Mutational analysis of a minibinder against a Bacillaceae DUF2521 domain-containing protein

The binder covers a mostly helical surface of this DUF2521 domain-containing protein, where exposed tryptophans and aliphatic side chains lie beside a group of charged residues. It is a 91-residue minibinder that meets this surface with two helices. All structures and binding effects described here are computed, and none has been measured.

Target sequence: MNNVVDFQAYQQRNWDQFRERAVHWLDPAEYQTYYQEMVSWVLARANWYERYLVEEALFETLLDGFCMGLEASRRYKDAEKGEKREQAAAVFKQHYLKLADESVRRYSGKYHLFHILDEWTYLSIQIVLDDCICRWFEKGFREGMLRKKRKQW

Starting binder sequence: RRRRLKREIEKLIEKLLRRLAIEFEIFLAMFFEPLRELLRELDDVINDDDDDGGNDDRAEEIIKELRQLINFYFYALKYFERRAERILAER

This is the structural model for those sequences.
């Protein structure tokens, strides 16, 4: 019993440390562009508190997506076959859909989005989070492939 | 038995797909309200014989908002497609 709890805590600590390193590899301009296109109009009627909580959930979700993409780039080294973008999407669909779904639900719950947002905004944000984690998975996969070539991944 | 389990899995899948269809219907109802409002406003701007240039700027702004709303609809279709694919993968 203690060994199972210790192992789960160890895995979570490793994931948290990985996320902390990976944050420095994100491109803030890509996030800003995505936010302006997909998010700002959804939140046009949201108050500052709702906007703050959604933005926190969004960032955590995209970071998980990015980190899963980085991990996938090491695990699925067949990346040299075919086009890199289509390969990342295939890997995501084949191996990461369930994990992505769990991540979206986790951060939606952590920031109480179901309780604080009206029905339209909540559904719209769920659609955004689902798209966002897929996009940042693809970005993380690409970043991992580039860094592997430079002996940094 | 395997036959009983198979029938129970099929019942669960059918139930989940029905729930997803209801969620999609709710999305469509909620999506068409802002779409309808934007179209009404655009119609008012176009049919207003006031041509001092302010109407043209407002029409362009409404068209931009319509484009954003329509683009979001395509993201929503991807979302519902992914949800359906996940449900069917439980077979």
């Amino acid at each position: 019993m203690n060994n199972v709890v210790d192992f789960q805590a160890y895995q979570q600590r490793n994931w948290d440390q990985f996320r902390e390193r990976a944050v420095h590899w994100l491109d803030p301009a890509e996030y800003q562009t995505y936010y302006q296109e997909m998010v700002s109009w959804v939140l046009a009627r949201a108050n500052w508190y709702e906007r703050y909580l959604v933005e926190e959930a969004l960032f955590e979700t995209l970071l998980d997506g990015f980190c899963m993409g980085l991990e996938a780039s090491r695990r699925y080294k067949d990346a040299e076959k075919g086009e890199k973008r289509e390969q990342a999407a295939a890997v995501f669909k084949q191996h990461y859909l369930k994990l992505a779904d769990e991540s979206v639900r986790r951060y939606s719950g952590k920031y109480h989005l179901f309780h604080i947002l009206d029905e339209w905004t909540y559904l719209s944000i769920q659609i955004v989070l689902d798209d966002c984690i897929c996009r940042w998975f693809e970005k993380g996969f690409r970043e991992g492939m580039l860094r592997k070539k430079r002996k940094q991944w | 038995r395997r036959r009983r389990l198979k029938r129970e899995i099929e019942k669960l899948i059918e139930k989940l797909l029905r729930r997803l269809a209801i969620e999609f219907e709710i999305f469509l109802a909620m999506f068409f309200e802002p779409l309808r409002e934007l179209l009404r406003e655009l119609d008012d701007v176009i049919n207003d014989d006031d041509d001092d240039g302010g109407n043209d700027d407002r029409a362009e702004e409404i068209i931009k908002e319509l484009r954003q709303l329509i683009n979001f609809y395509f993201y929503a279709l991807k979302y519902f497609e992914r949800r359906a694919e996940r449900i069917l993968a439980e077979r």

Every mutation is made in the binder, on the running best, which is initially the starting design.

1. Phe27→Lys + Phe72→His + Ala76→His alters three binder residues that meet the target's Ile127; Phe27 also lies against its Trp120 and Leu123, and Phe72 against its Trp41, Ser124 and Val128. The variant is a poorer predicted binder and cannot be placed reliably on the target. Polar groups probably suit this hydrophobic patch badly, though no single mutation can be blamed.

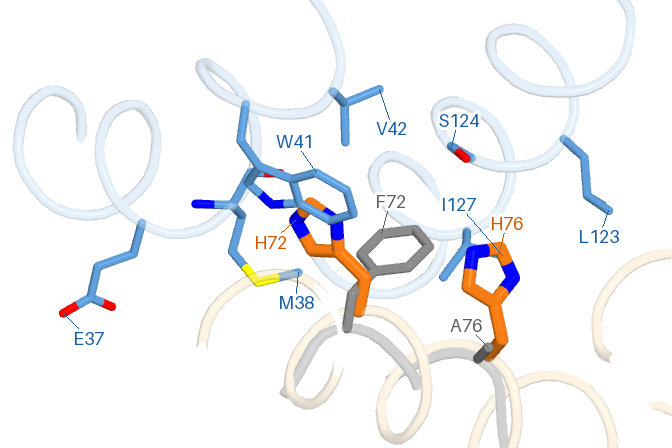
Phe72→His and Ala76→His, laid onto the earlier pose near target Trp41 and Ile127, with old side chains in gray, new ones in orange and target residues in blue. Only one of the repeated predictions is pictured each time, with dashes for its possible hydrogen bonds; the text counts only contacts that most of the models share.

2. Phe31→Leu replaces a first-helix ring resting on the target's Trp120. The exchange is predicted to be tolerated, without gain, and is not kept. Leucine only grazes Trp120, suggesting that this contact contributes little in the starting design.

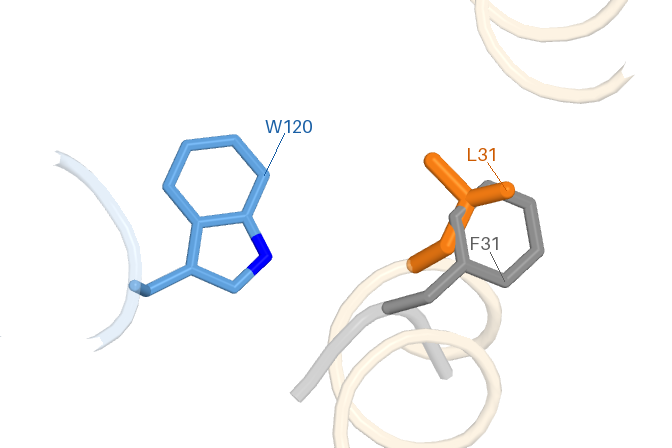
Phe31→Leu beside target Trp120.

3. Arg82→Asp reverses the charge of a second-helix residue that touches the target's Leu97 and forms salt bridges with its Asp101 and Asp130. The computed effect is neutral, and the starting design stays. Aspartate finds no lasting partner, but the binder's Arg83 takes over the bridge to Asp130, which may compensate.

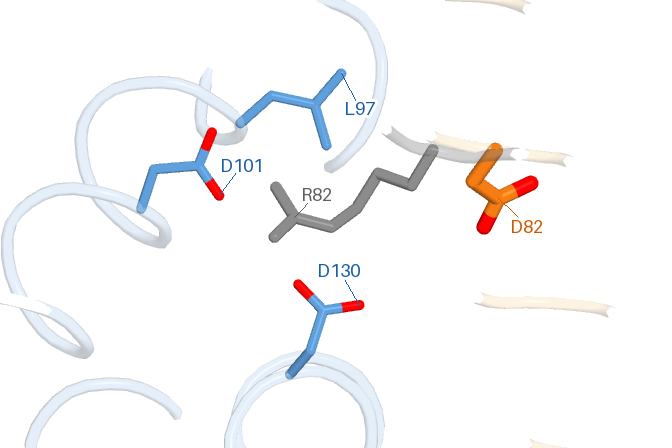
Arg82→Asp with target Leu97, Asp101 and Asp130.

4. In Phe27→Tyr + Gln68→Lys + Leu69→Ala, the original Phe27 contacts the target's Trp120, Leu123 and Ile127, while Leu69 rests on its Trp41 and Gln68 brushes that ring. The combination is computed to be favorable and becomes the running best. Tyr27 preserves the packing and adds a hydrogen bond to target Ser124, and Lys68 bonds to target Ser40 and the Gln36 backbone. Ala69 still touches Trp41, which the binder's Phe31 now reaches too. The new bonds or the smaller residue at 69 could each explain the gain.

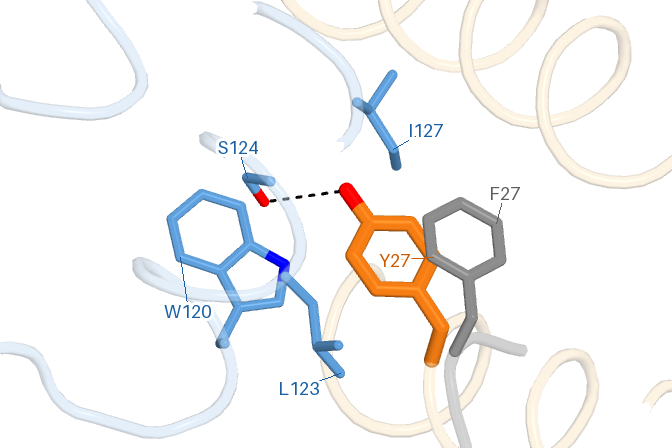
Phe27→Tyr with target Trp120, Leu123, Ser124 and Ile127.

5. Phe72→Leu removes a ring that spans the target's Met38, Trp41, Val42, Ser124, Ile127 and Val128. This is predicted to be damaging. Of these partners leucine retains only Trp41, so hydrophobicity alone seems insufficient: the site apparently needs the reach of a broad ring.

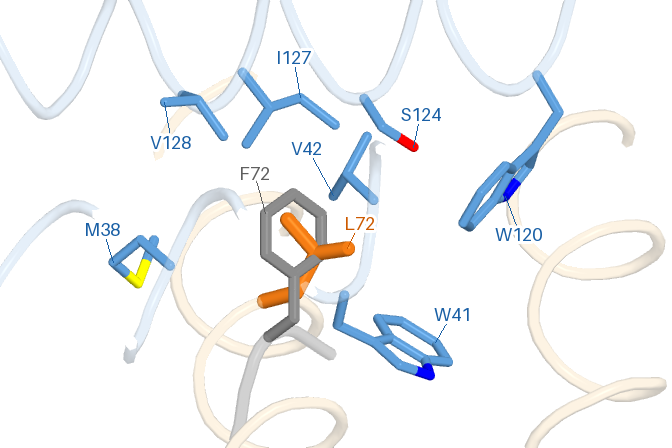
Phe72→Leu among target Met38, Trp41, Val42, Ile127 and Val128.

6. Met30→Arg + Lys68→Gln + Phe72→Asn changes the same ring, the lysine bonded to target Gln36 and Ser40, and a methionine lying against target Glu119 and Trp120. The result is a far poorer predicted binder, with no dependable binding geometry. A small polar amide at 72 is a plausible cause, given trial 5, but is not tested alone.

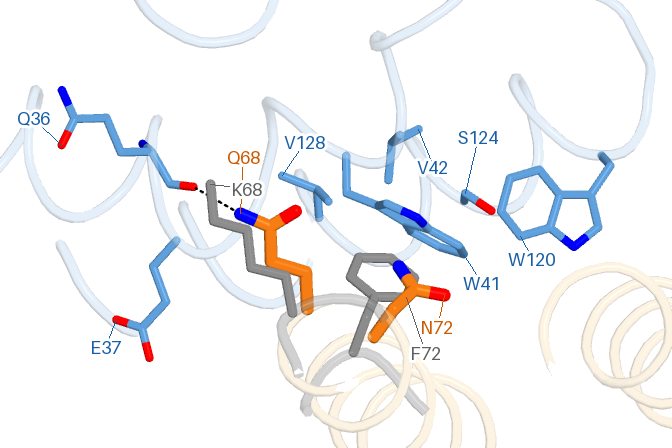
Phe72→Asn and Lys68→Gln near target Gln36, Trp41 and Val128.

7. Lys68→Arg + Ala76→Glu + Arg82→Glu involves that lysine again, an alanine just reaching target Ile127, and an arginine paired with target Asp130. The set is computed to be strongly unfavorable, and the binder's placement becomes uncertain. Since an acid at 82 is tolerated in trial 3, albeit in another background, suspicion falls more on a charge beside the nonpolar Ile127.

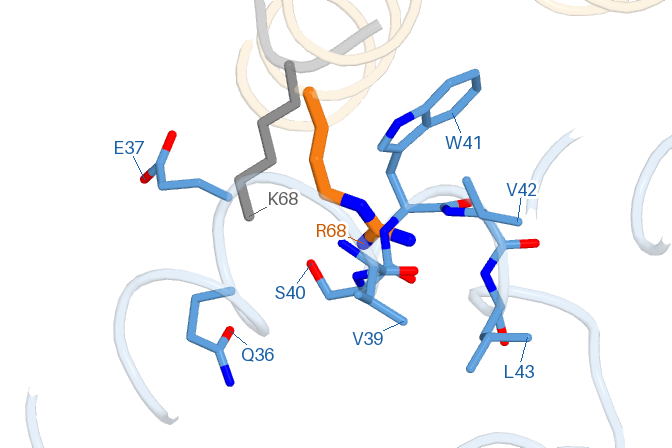
Lys68→Arg, laid onto the earlier pose near target Gln36, Ser40 and Trp41.

8. Ala69→Trp puts the largest side chain where a methyl group meets the target's Trp41. Predicted binding is poorer. The new indole touches both Trp41 and target Trp120, but the binder's Phe31 loses Trp41, suggesting that added bulk displaces a useful neighbor.

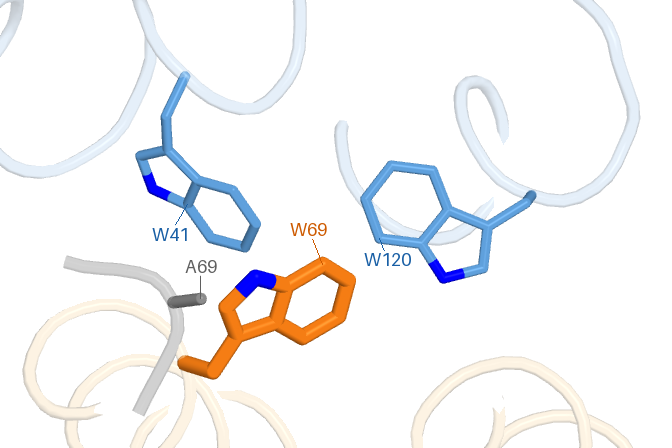
Ala69→Trp with target Trp41 and Trp120.

9. Pro34→Val replaces a first-helix proline in contact with the target's Trp120. The mutation is predicted to be highly advantageous and is carried forward. Valine touches the same tryptophan, so the contacts do not explain the gain. Proline lacks the amide hydrogen used in helical hydrogen bonding, and its removal may steady the helix.

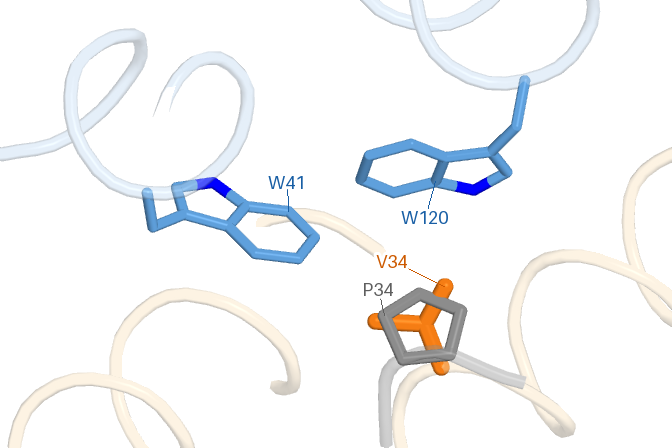
Pro34→Val near target Trp41 and Trp120.

10. Phe31→Ile exchanges the ring that now lies on target Trp41 for a β-branched side chain. The change is computed to be highly unfavorable. Isoleucine meets target Trp120 instead, and the binder's Lys68 loses its bond to the target's Gln36 backbone. The contrast with leucine in trial 2 may reflect isoleucine's shape, or a greater role for Phe31 once it reaches Trp41.

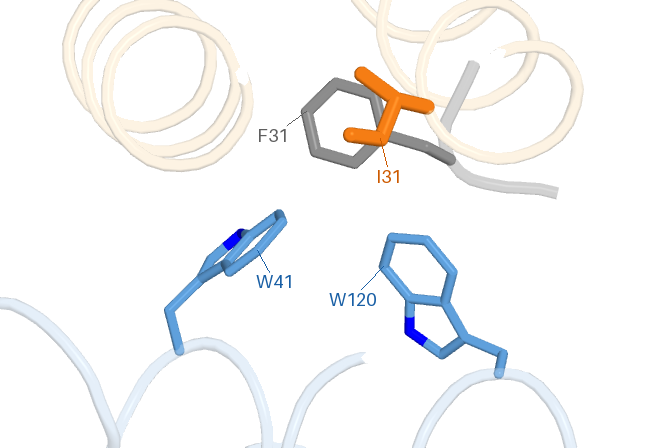
Phe31→Ile with target Trp41 and Trp120.

11. Phe31→Gln + Lys68→Gln + Tyr75→His alters two partners of target Trp41, along with a tyrosine covering target Met38 and Asp131. This variant is a poorer predicted binder. Gln31 hydrogen-bonds to target Trp120 and His75 to Asp131, while Gln68 keeps Trp41 but not the Gln36 backbone. The new bonds apparently fail to repay what is lost, including the aromatic packing at 31.

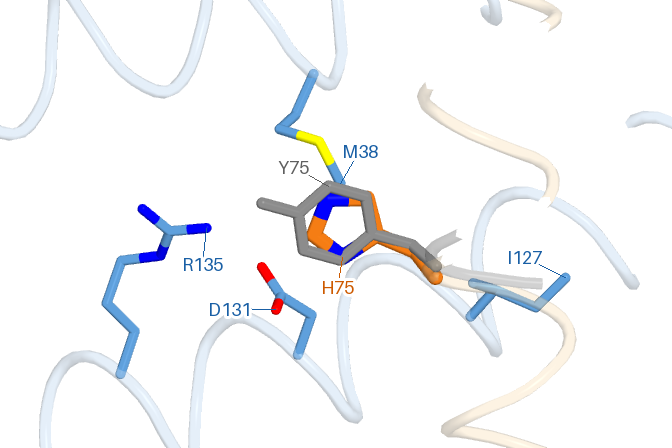
Tyr75→His with target Met38, Ile127, Asp131 and Arg135.

12. Glu65→Leu + Lys68→Ile + Ala69→Arg reworks three binder residues around the target's Trp41, of which Lys68 also contacts its Gln36 and Glu37. The predicted damage is severe, and no trustworthy arrangement of the complex emerges. Crowding by arginine at 69 would agree with trial 8, although the loss of polar groups at 65 and 68 may also matter.

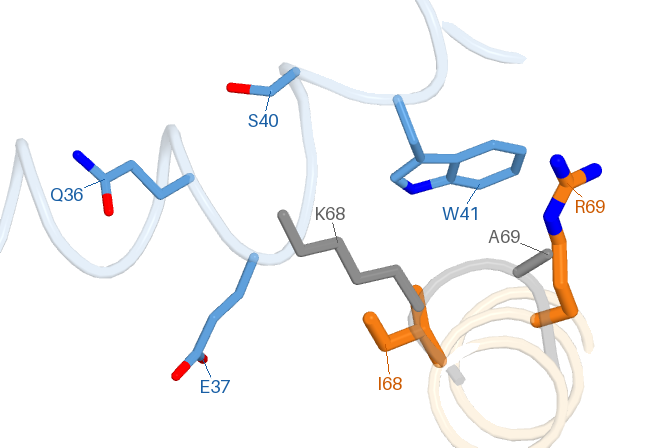
Lys68→Ile and Ala69→Arg near target Gln36, Glu37, Ser40 and Trp41.

13. Arg86→Lys swaps one basic residue for another at a salt bridge with the target's Asp101. Predicted binding is essentially unchanged, and arginine is retained. Lysine forms the same bridge, so either cation appears to serve.

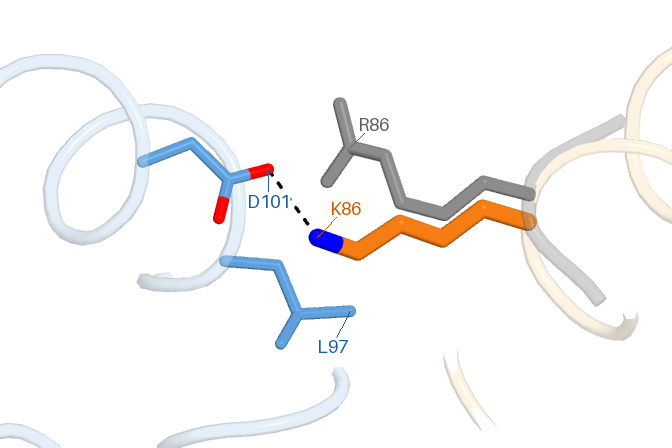
Arg86→Lys with target Leu97 and Asp101.

14. Lys68→Gln + Ala76→Val + Arg83→Gln changes the lysine at target Gln36, Glu37 and Trp41, the alanine at the edge of target Ile127, and an arginine with no persistent partner. The variant is a better predicted binder and becomes the running best. Gln68 keeps Trp41 and the Gln36 backbone bond, Val76 sits firmly against Ile127, and Gln83 lightly contacts target Asp101 and Asp130. Fuller nonpolar packing at 76 is an attractive explanation, but it is not isolated.

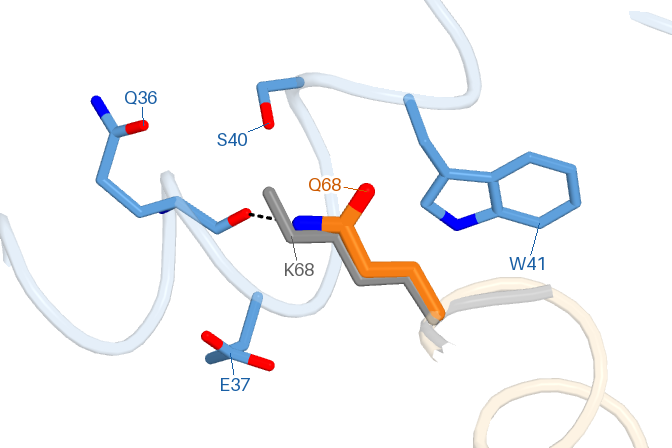
Lys68→Gln with target Gln36, Glu37, Ser40 and Trp41.

15. In Leu38→Tyr + Ala69→Leu + Arg82→Met, the binder's Leu38 initially skims target Arg45, Ala69 meets target Trp41, and Arg82 contacts target Leu97 and Cys134 while pairing with Asp130. Together the mutations are computed to be unfavorable. Tyr38 adds no new partner, Leu69 extends to target Trp120, and Met82 retains only Leu97. Bulk at 69 or the lost salt bridge may be responsible.

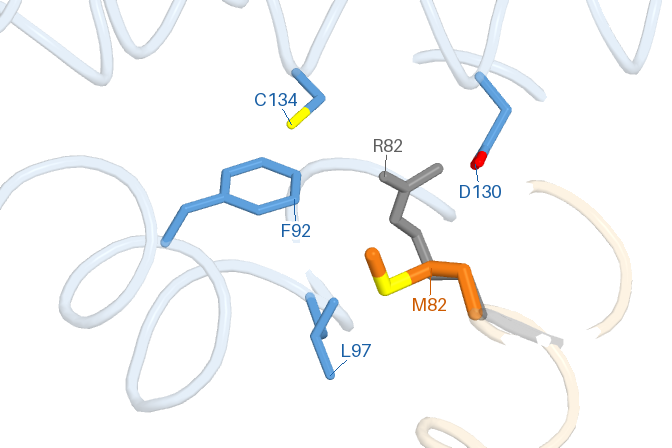
Arg82→Met with target Phe92, Leu97, Asp130 and Cys134.

16. Met30→Lys + Phe72→Asn + Tyr79→Phe alters the methionine on target Glu119 and Trp120, the ring spanning target Trp41 and Ile127, and a tyrosine against Ile127 and Asp130. The combination is predicted to be very damaging, leaving the mode of binding unresolved. As in trial 6, Asn72 accompanies a cation at 30, so their effects cannot be separated.

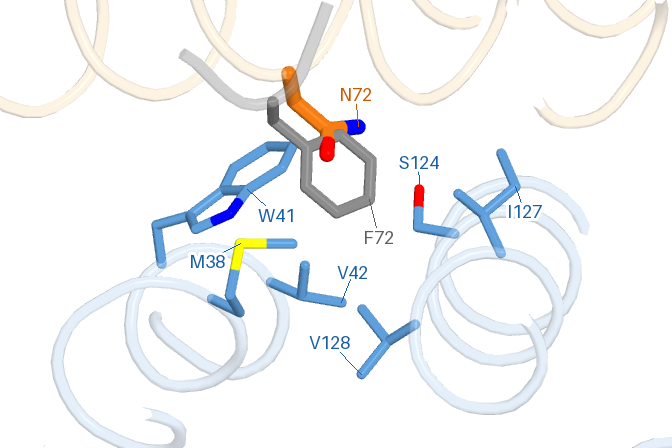
Phe72→Asn among target Met38, Trp41, Ser124, Ile127 and Val128.

17. Glu65→Ser + Ala69→Pro + Arg82→Tyr replaces the binder's salt-bridge partners for target Arg45 and Asp130, and the alanine on target Trp41. A much poorer predicted binder results. Ser65 makes no stable contact, although the binder's Glu37 now pairs with Arg45; Tyr82 keeps only target Leu97. Pro69 still touches Trp41 but may distort the second helix, compounding the lost interactions.

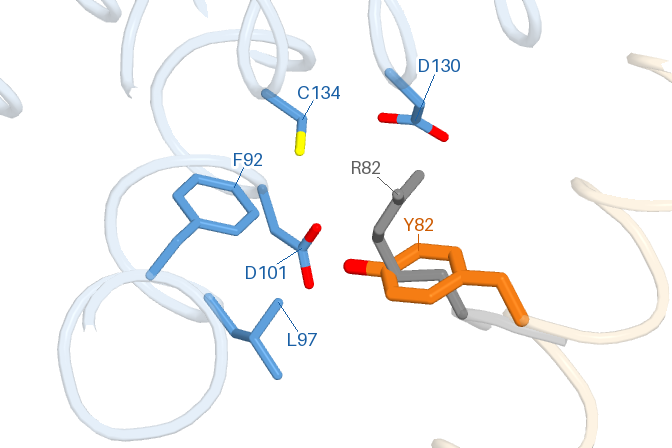
Arg82→Tyr with target Leu97, Asp101, Asp130 and Cys134.

The best design overall comes from trial 14. It is a far better predicted binder than the start, and its interface is modelled with confidence. It carries Phe27→Tyr + Pro34→Val + Leu69→Ala + Ala76→Val + Arg83→Gln, with position 68 back at its original glutamine.

Final binder sequence: RRRRLKREIEKLIEKLLRRLAIEFEIYLAMFFEVLRELLRELDDVINDDDDDGGNDDRAEEIIKELRQAINFYFYVLKYFERQAERILAER

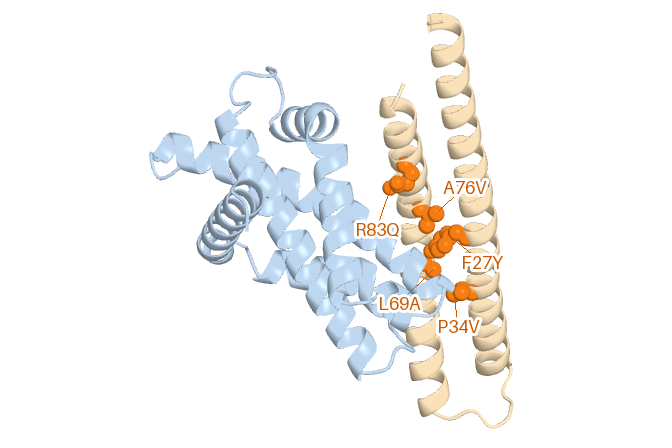
The final complex, with the target in pale blue, the binder in pale orange and side chains that differ from the start as orange spheres.

The predictions favor a binder that covers the target's Trp41, Trp120 and Ile127 with well-fitted nonpolar side chains. Single mutations give the firmest evidence: phenylalanine at binder position 72, phenylalanine at 31 where it reaches Trp41, valine rather than proline at 34, and alanine rather than tryptophan at 69. Tyr27 bonded to target Ser124, Val76 against Ile127, and a side chain at 68 that bonds to the Gln36 backbone are supported only in combinations. The binder's Met30, Tyr75 and Tyr79 complete the covered surface. The charged margin appears more forgiving, with basic residues at 82 and 86 near target Asp101 and Asp130 each tolerating an individual substitution. The predictions argue against shrinking the ring at 72, crowding position 69, placing proline in the contacting helices, and bringing charged or small polar groups into the hydrophobic center.